Engineer: The target is a bacterial antibiotic biosynthesis monooxygenase: MIVKNVVIAEFHVLKEHVETLEEGFRNSFSDTRAYSGCISIDAYLDETASTFIVVQDWESFEHYDAYLNWRIESGLFDFFDRILVGGRKGFRVRKLKKKDV

The starting nanobody, numbered sequentially along its chain, is: QVQLVETGGGLVQAGGSLRLSCAASGSTSSIAITGWFRQAPGKEREFVATILSAFGVAYYADSVKGRFTISRDNGKNMVYLQMHSLKPEDTAIYYCAASRSAKDLGEEGMGYWGQGTQVTVSS

Predicted starting complex, target first:
């Protein structure tokens, strides 16, 4: 049985900053893919809602938490306060376990 | 307890190129932004460019957009300012600056400053 630890990050981005956030993902995802425990990361844009959905697979949620803390220490939330609707409130994370149904 | 040292300044003819380097040492893991400011004689220090540690996003003053590129090498704690198409009005002392907060990208938001490196662009 393959156990997946899926992390969904949602970014409700100000319309004028969609390209800024997309460029941020382009600049940063190679580092994310190289981070300990990252299996995969892909970004999707819901253009109507001005919302990026970033779908990630991690070896554990503890690996993801370490990764997120690293980004937070680098000023991630100050960046979000500039570009997301409601600032950092526009960033939401869900940690999901795969269920055999 | 962050030290910033600029290198790469010098004399260059108009239309030329120059790359400035900013080496950071000390407690660098919590730096949120690193940027460049410049001051011409008799003028106030002005923003040139900044790069965020988060996602490597860069911002530029209108006067340098398309001519200057800021970049970062995390492995070496280095930030670079690549300058192309230099004009005599780019002549200034260029300062590297950094902050633990990305809330204010302007001069007042900076917590750490280098000593500066002179850039002189001759006509």
């Amino acid at each position: 049985m393959i156990v997946k630890n899926v992390v969904i990050a949602e970014f409700h981005v100000l319309k004028e900053h969609v390209e800024t956030l997309e460029e941020g993902f382009r600049n940063s995802f190679s580092d994310t893919r190289a981070y300990s425990g990252c299996i995969s990361i892909d970004a999707y844009l819901d253009e109507t809602a001005s919302t990026f959905i970033v779908v990630q697979d991690w070896e554990s949620f503890e690996h993801y938490d370490a990764y997120l803390n690293w980004r937070i220490e680098s000023g991630l939330f100050d960046f979000f306060d500039r570009i997301l609707v409601g600032g950092r409130k526009g960033f939401r994370v869900r940690k999901l376990k795969k269920k055999d149904v | 307890q962050v030290q910033l040292v600029e290198t790469g300044g010098g004399l260059v003819q108009a239309g030329g190129s120059l790359r400035l380097s900013c080496a950071a040492s000390g407690s660098t893991s919590s730096i949120a932004i690193t940027g460049w400011f410049r001051q011409a004689p008799g003028k106030e220090r002005e923003f040139v460019a900044t790069i965020l540690s988060a996602f490597g996003v860069a911002y530029y003053a209108d006067s340098v957009k398309g001519r200057f590129t800021i970049s970062r090498d995390n492995g070496k704690n280095m930030v670079y300012l690549q300058m192309h198409s230099l004009k005599p009005e780019d002549t200034a002392i260029y300062y590297c600056a950094a902050s633990r907060s990305a809330k204010d990208l302007g001069e007042e938001g900076m917590g750490y400053w280098g000593q500066g490196t002179q850039v002189t662009v001759s006509s």

Analyst: Every structure and binding effect here is a computed prediction, not a measurement.

Engineer: In the binder's CDR1, Ser30 and Ile31 graze target Glu73 and Ser74, respectively. Could S30T/I31L give a tighter hold?

Analyst: No, the predicted hold is looser, with no reliable pose. Both edits alter side-chain branching, which may disturb the loop, but such faint contacts don't explain the loss.

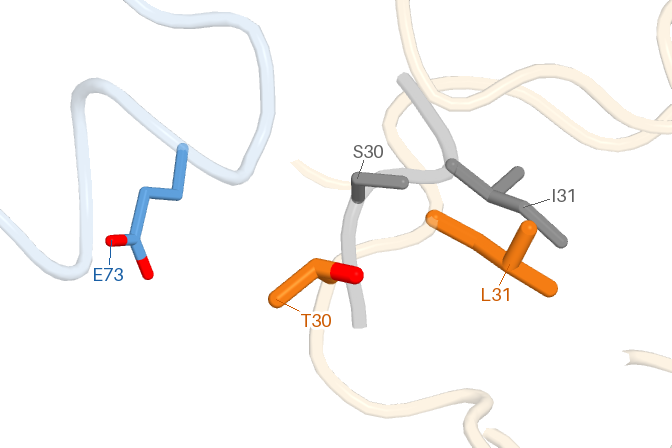
S30T/I31L near target Glu73, with old side chains gray, new ones orange and target residues blue. Dashes in these pictures mark polar contacts in a single prediction; the text follows the consensus of the predictions, so the two can differ.

Engineer: Binder Ala54 shares a backbone hydrogen bond with target Ser74 and rests on Leu76, while binder Ala102's backbone bonds to target Asp78 and Arg82. Does A54Q/A102Y weaken or strengthen binding?

Analyst: It weakens predicted binding greatly, leaving the pose uncertain. With the backbone so close to the target, either site may lack room for a large side chain.

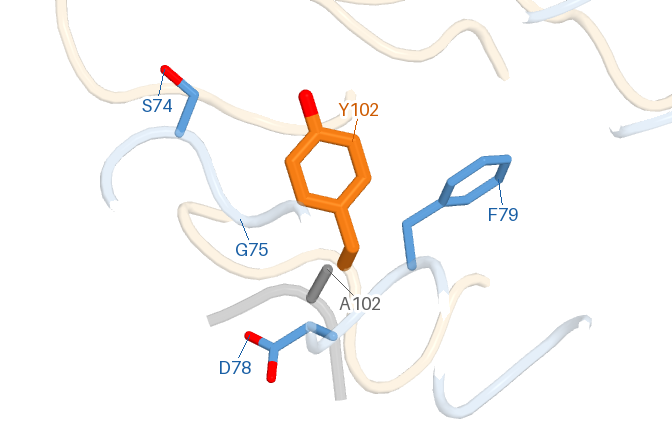
A102Y beside target Ser74, Gly75, Asp78 and Phe79.

Engineer: Binder Lys103 lies against target Asp78, bonds through its backbone to Arg82 and sits near the like-charged Arg88. With binder Ser30, by target Glu73, also changing, what's the outcome of S30E/K103G?

Analyst: A large predicted reduction, with no dependable pose. Glutamate may repel target Glu73, and glycine may sacrifice more in packing and loop rigidity than it relieves in repulsion.

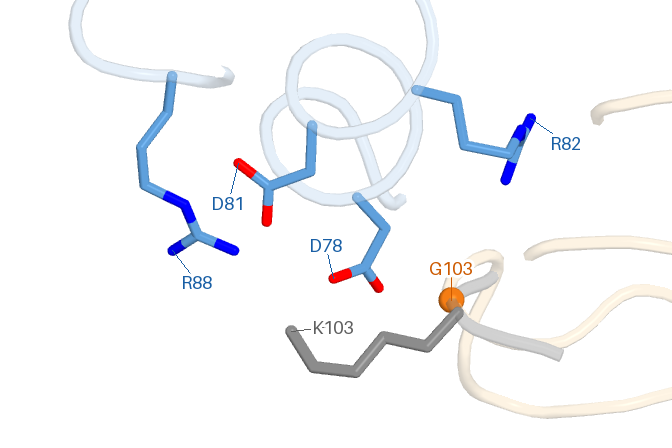
K103G with target Asp78, Asp81, Arg82 and Arg88.

Engineer: Binder Leu52, in CDR2, leans on target Phe79. Does S30R/L52S, which also changes the light contact with target Glu73, lose affinity?

Analyst: Yes, predicted affinity is lost, and the placement becomes unclear. A small, polar serine probably covers that aromatic ring poorly, though the arginine could contribute too.

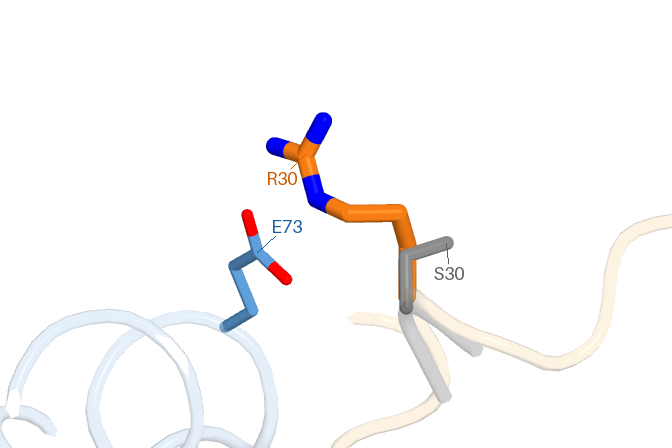
S30R near target Glu73, with the variant laid onto the earlier design's pose.

Engineer: Binder Val57 contacts target Phe79, and binder Leu105 lies along target Arg82. Would V57I/L105I tighten or loosen the grip?

Analyst: Neither, in the predictions, so the starting design remains the current lead. Binder Ile57 adds target Thr20 and Gly24 to its contacts, while binder Ile105 only brushes target Arg82. A gain and a loss may cancel.

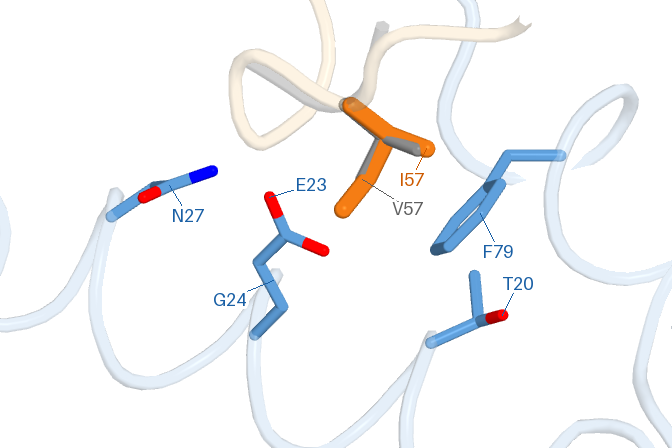
V57I among target Thr20, Glu23, Gly24, Asn27 and Phe79.

Engineer: Could S30G/V57F, changing the serine by target Glu73 and the valine on target Phe79, give a tighter hold?

Analyst: No, a far looser hold is expected, and no pose is convincing. Phenylalanine may be too bulky beside the target's helices, but its effect isn't separated from the glycine's.

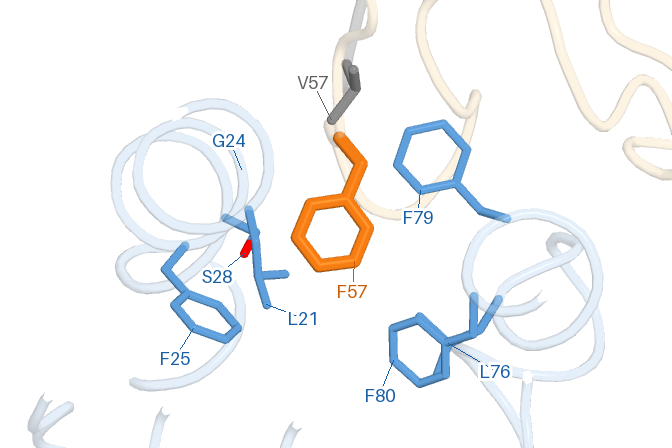
V57F with target Leu21, Gly24, Phe25, Leu76 and Phe79.

Engineer: Binder Ser53 touches target Ser74, and binder Phe55 nestles among target Leu21, Gly24, Phe25, Ser28, Arg71, Leu76 and Phe79. Does S53T/F55M weaken or strengthen binding?

Analyst: It strengthens predicted binding greatly and becomes the current lead. Threonine keeps the contact with target Ser74, and methionine keeps all its predecessor's partners except target Ser28 and Arg71. A flexible chain may fit this hydrophobic pocket between helices better than a rigid ring, or the branched threonine may steady CDR2. Neither edit can be credited alone.

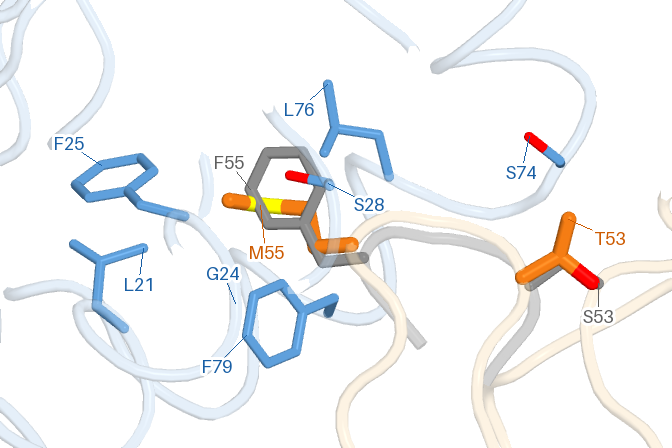
S53T/F55M with target Leu21, Gly24, Phe25, Ser74, Leu76 and Phe79.

Engineer: Binder Met55 now occupies that pocket, while binder Tyr59 skims target Thr20, Phe79 and Arg82. What's the binding outcome of M55A/Y59R?

Analyst: A steep predicted reduction, without a trustworthy pose. Alanine probably leaves the pocket largely empty, giving up the burial of nonpolar surface, though this variant doesn't isolate it.

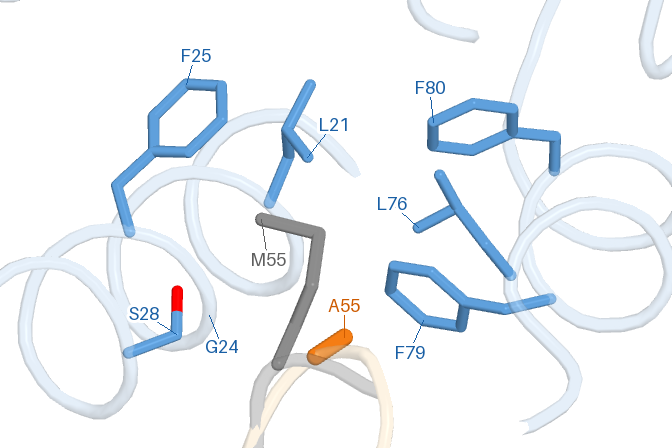
M55A among target Leu21, Phe25, Leu76, Phe79 and Phe80.

Engineer: In the current lead, binder Val57 meets target Thr20 and Phe79, and binder Ser30 still grazes target Glu73. Does S30V/V57Y lose affinity?

Analyst: Yes, computed affinity falls sharply, and the pose is unresolved. Both variants with an aromatic ring at binder position 57 fare badly, suggesting limited room, although both also alter position 30.

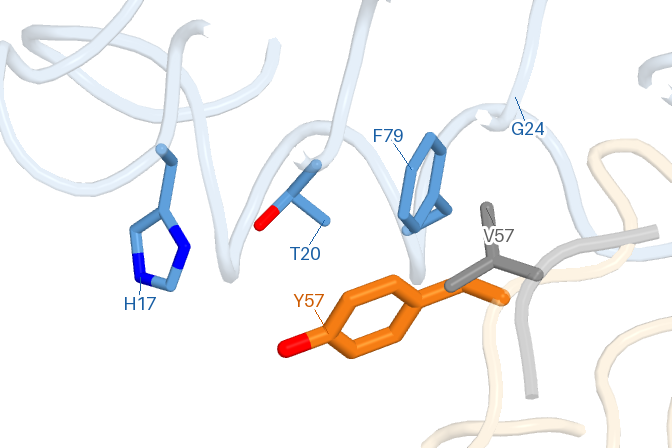
V57Y with target His17, Thr20, Gly24 and Phe79.

Engineer: Would A54I/Y59I tighten or loosen the grip? It replaces the alanine against target Ser74 and Leu76, and the tyrosine skimming target Thr20, Phe79 and Arg82.

Analyst: It loosens the modelled grip considerably, with no settled pose. Isoleucine branches close to the backbone and may push CDR2 away from target Ser74. Losing the tyrosine could also matter.

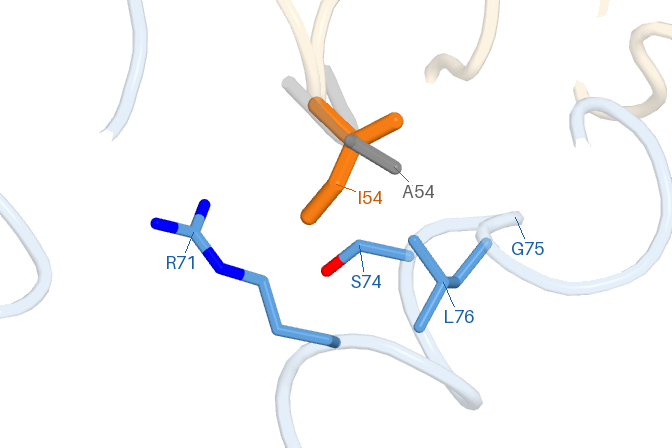
A54I beside target Arg71, Ser74, Gly75 and Leu76.

Engineer: Binder Glu107, in CDR3, has no lasting target contact, and binder Ser30 has only its faint one with target Glu73. Could S30G/E107V give a tighter hold?

Analyst: Yes, a tighter hold is predicted, and both edits join the current lead. Glycine still only grazes target Glu73 and valine finds no steady partner, so contacts don't explain the gain. It does suggest that phenylalanine is the problem in S30G/V57F.

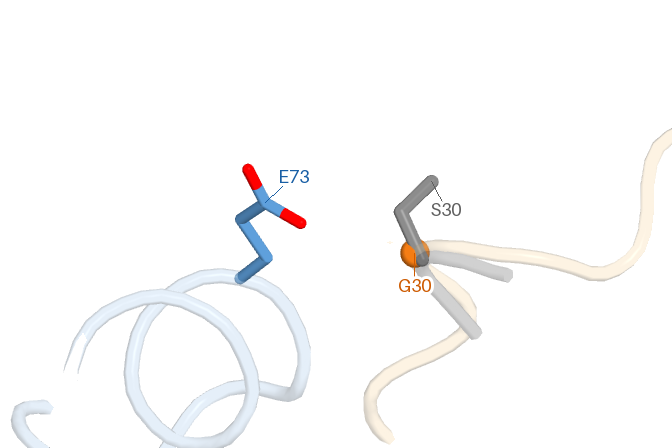
S30G near target Glu73.

Engineer: Binder Ser101 brushes target Asp78, and binder Leu105 rests on target Arg82. Does S101P/L105G weaken or strengthen binding?

Analyst: It weakens predicted binding severely, and no clear pose emerges. Proline restricts the backbone, while glycine frees it and removes the leucine's packing. Either could unsettle the stretch of CDR3 that hydrogen-bonds to the target.

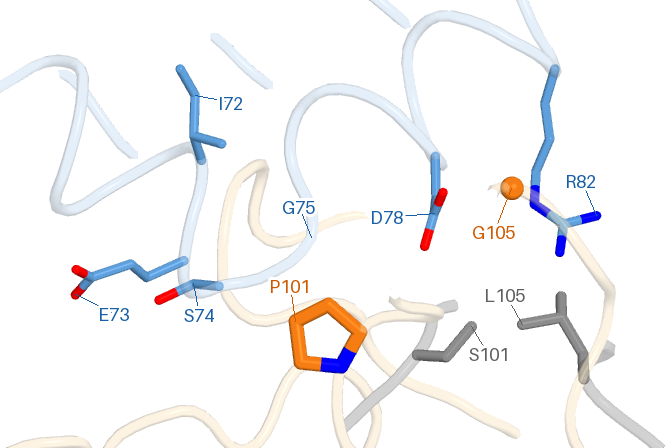
S101P/L105G near target Gly75, Asp78 and Arg82, with the variant laid onto the earlier design's pose.

Engineer: What's the binding outcome of V57I/S101R, changing the valine on target Thr20 and Phe79 and the serine by target Asp78?

Analyst: A predicted reduction. Isoleucine adds target Glu23 and Gly24, and binder Met55 gains a backbone hydrogen bond to target Asn27, while the arginine hardly reaches target Asp78 and forms no salt bridge. These contacts don't account for the decline, and more contact need not mean a better design.

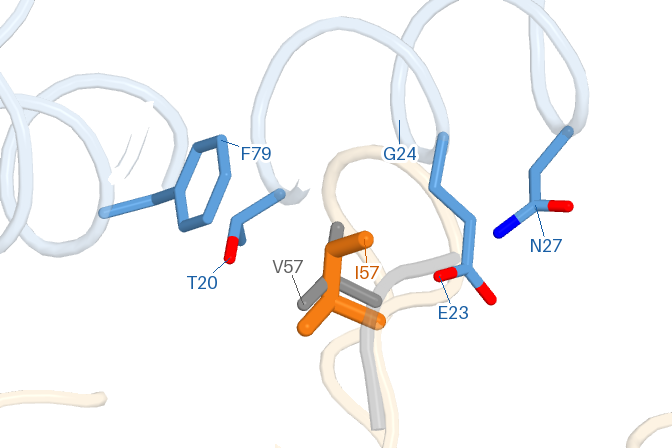
V57I with target Thr20, Glu23, Gly24, Asn27 and Phe79.

Engineer: V57S/L105D replaces that same valine and the leucine along target Arg82. Does this variant lose affinity?

Analyst: Yes, a great deal in the predictions, and its placement is uncertain. Aspartate could in principle pair with arginine, but both edits remove nonpolar surface, which probably matters more against target Phe79 and the carbon chain of target Arg82.

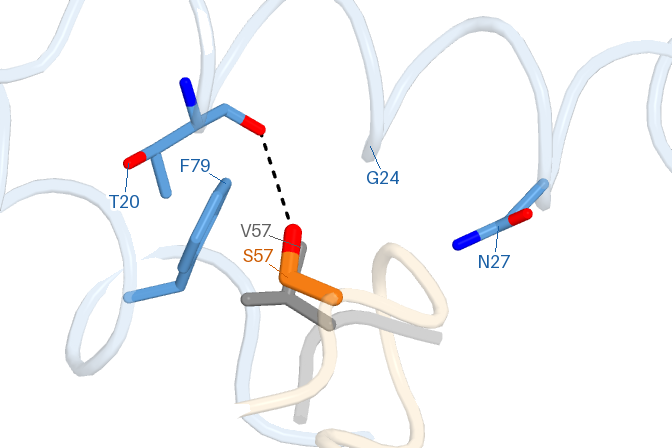
V57S beside target Thr20, Gly24, Asn27 and Phe79.

Engineer: Binder Leu52 sits on target Phe79, and binder Tyr59 lightly touches target Thr20, Phe79, Arg82 and Ile83. Would L52F/Y59R tighten or loosen the grip?

Analyst: Likely neither: predicted binding is similar, and the current lead stays. Binder Phe52 reaches target Arg82 as well as Phe79, but binder Arg59 has no steady contact and binder Val57 loses target Thr20, perhaps an even trade. Tolerance of Y59R here points to the alanine as the main cost in M55A/Y59R.

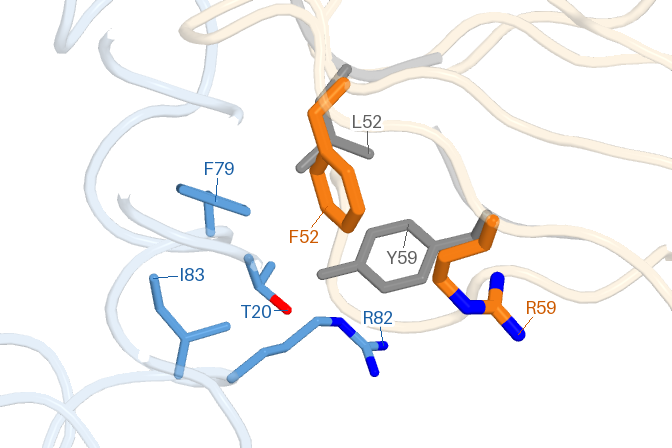
L52F/Y59R with target Thr20, Phe79, Arg82 and Ile83.

Engineer: Binder Ala54 fits against target Ser74 and Leu76, and binder Leu105 against target Arg82. Could A54D/L105N give a tighter hold?

Analyst: No, the computed hold is much looser, with no reliable pose. Burying a charge beside target Leu76 is probably costly, and asparagine may be a poor substitute for leucine's nonpolar packing.

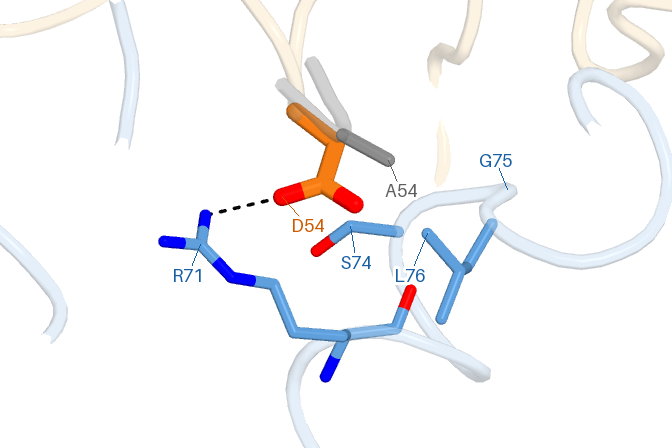
A54D beside target Arg71, Ser74, Gly75 and Leu76.

Engineer: Binder Ser29, in CDR1, has no consistent target contact, and binder Leu52 rests on target Phe79. Does S29R/L52I weaken or strengthen binding?

Analyst: It strengthens predicted binding and becomes the current lead. Binder Arg29 forms a salt bridge with target Glu73, and binder Ile52 stays on target Phe79. Binder Ala54 gains target Gly75, while binder Val57 loses target Thr20. Arginine's long reach to the acid plausibly helps, though repacking around the isoleucine may too.

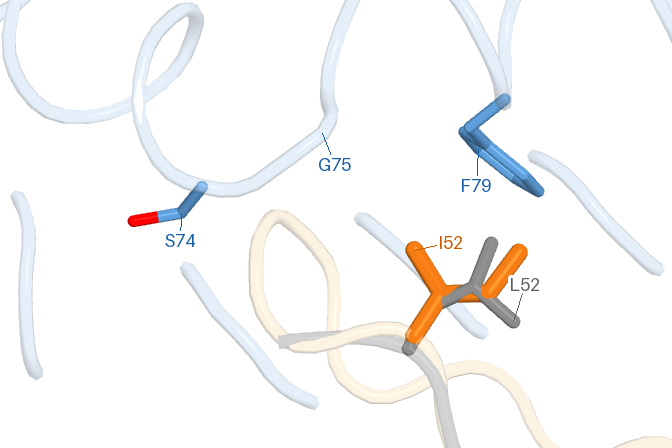
L52I with target Ser74, Gly75 and Phe79.

Engineer: Binder Ala32 grazes target Ser74 and Gly75, and binder Tyr59 still skims target Thr20, Phe79, Arg82 and Ile83. What's the binding outcome of A32Q/Y59M?

Analyst: A large predicted reduction. Glutamine hydrogen-bonds to the backbone of target Glu73 and presses on Ser74 and Gly75, while methionine settles on target Arg82. Those contacts look favorable and leave the loss unexplained.

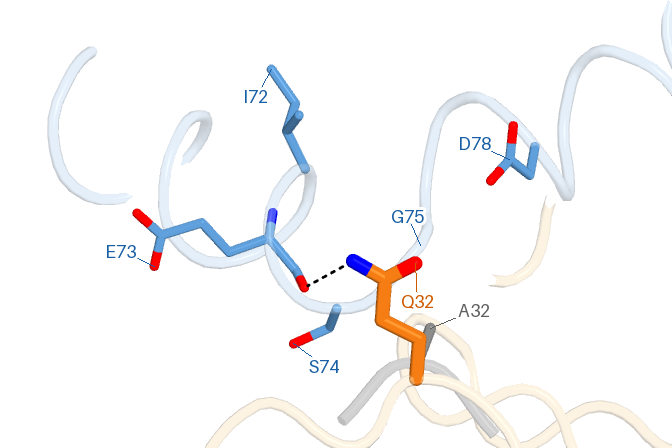
A32Q with target Ile72, Glu73, Ser74, Gly75 and Asp78.

Engineer: Which design is best overall?

Analyst: The one carrying S29R/S30G/L52I/S53T/F55M/E107V, which has a confidently modelled interface and is predicted to bind far better than the start: QVQLVETGGGLVQAGGSLRLSCAASGSTRGIAITGWFRQAPGKEREFVATIITAMGVAYYADSVKGRFTISRDNGKNMVYLQMHSLKPEDTAIYYCAASRSAKDLGVEGMGYWGQGTQVTVSS

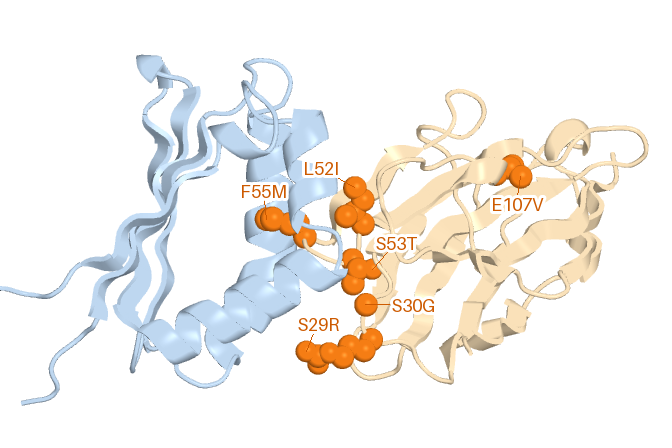
The final complex, with the target pale blue, the binder pale orange and side chains that differ from the start as orange spheres.

Engineer: What does this target want from a binder?

Analyst: The predictions favor a hydrophobic CDR2 against target Gly24, Phe25, Leu76 and Phe79. On the binder, that means methionine at 55 paired with threonine at 53, a sizeable nonpolar residue such as isoleucine at 52, and valine at 57. Small residues suit the close backbone contacts, where binder Ala54 hydrogen-bonds to target Arg71 and Ser74, and binder Gly56 to target Asn27.

In CDR3, they favor keeping binder Ala102 and Lys103 against target Asp78 and Arg82, with binder Leu105 along that arginine. In CDR1, binder Arg29 offers target Glu73 a charge partner. S30G/E107V is favored as a pair, for no evident reason.

The binder changes to avoid, all inferred from paired edits, are bulk or charge at 54, a very short side chain at 55, aromatic or small polar residues at 57, bulk at 102, glycine at 103, and glycine or polar residues at 105.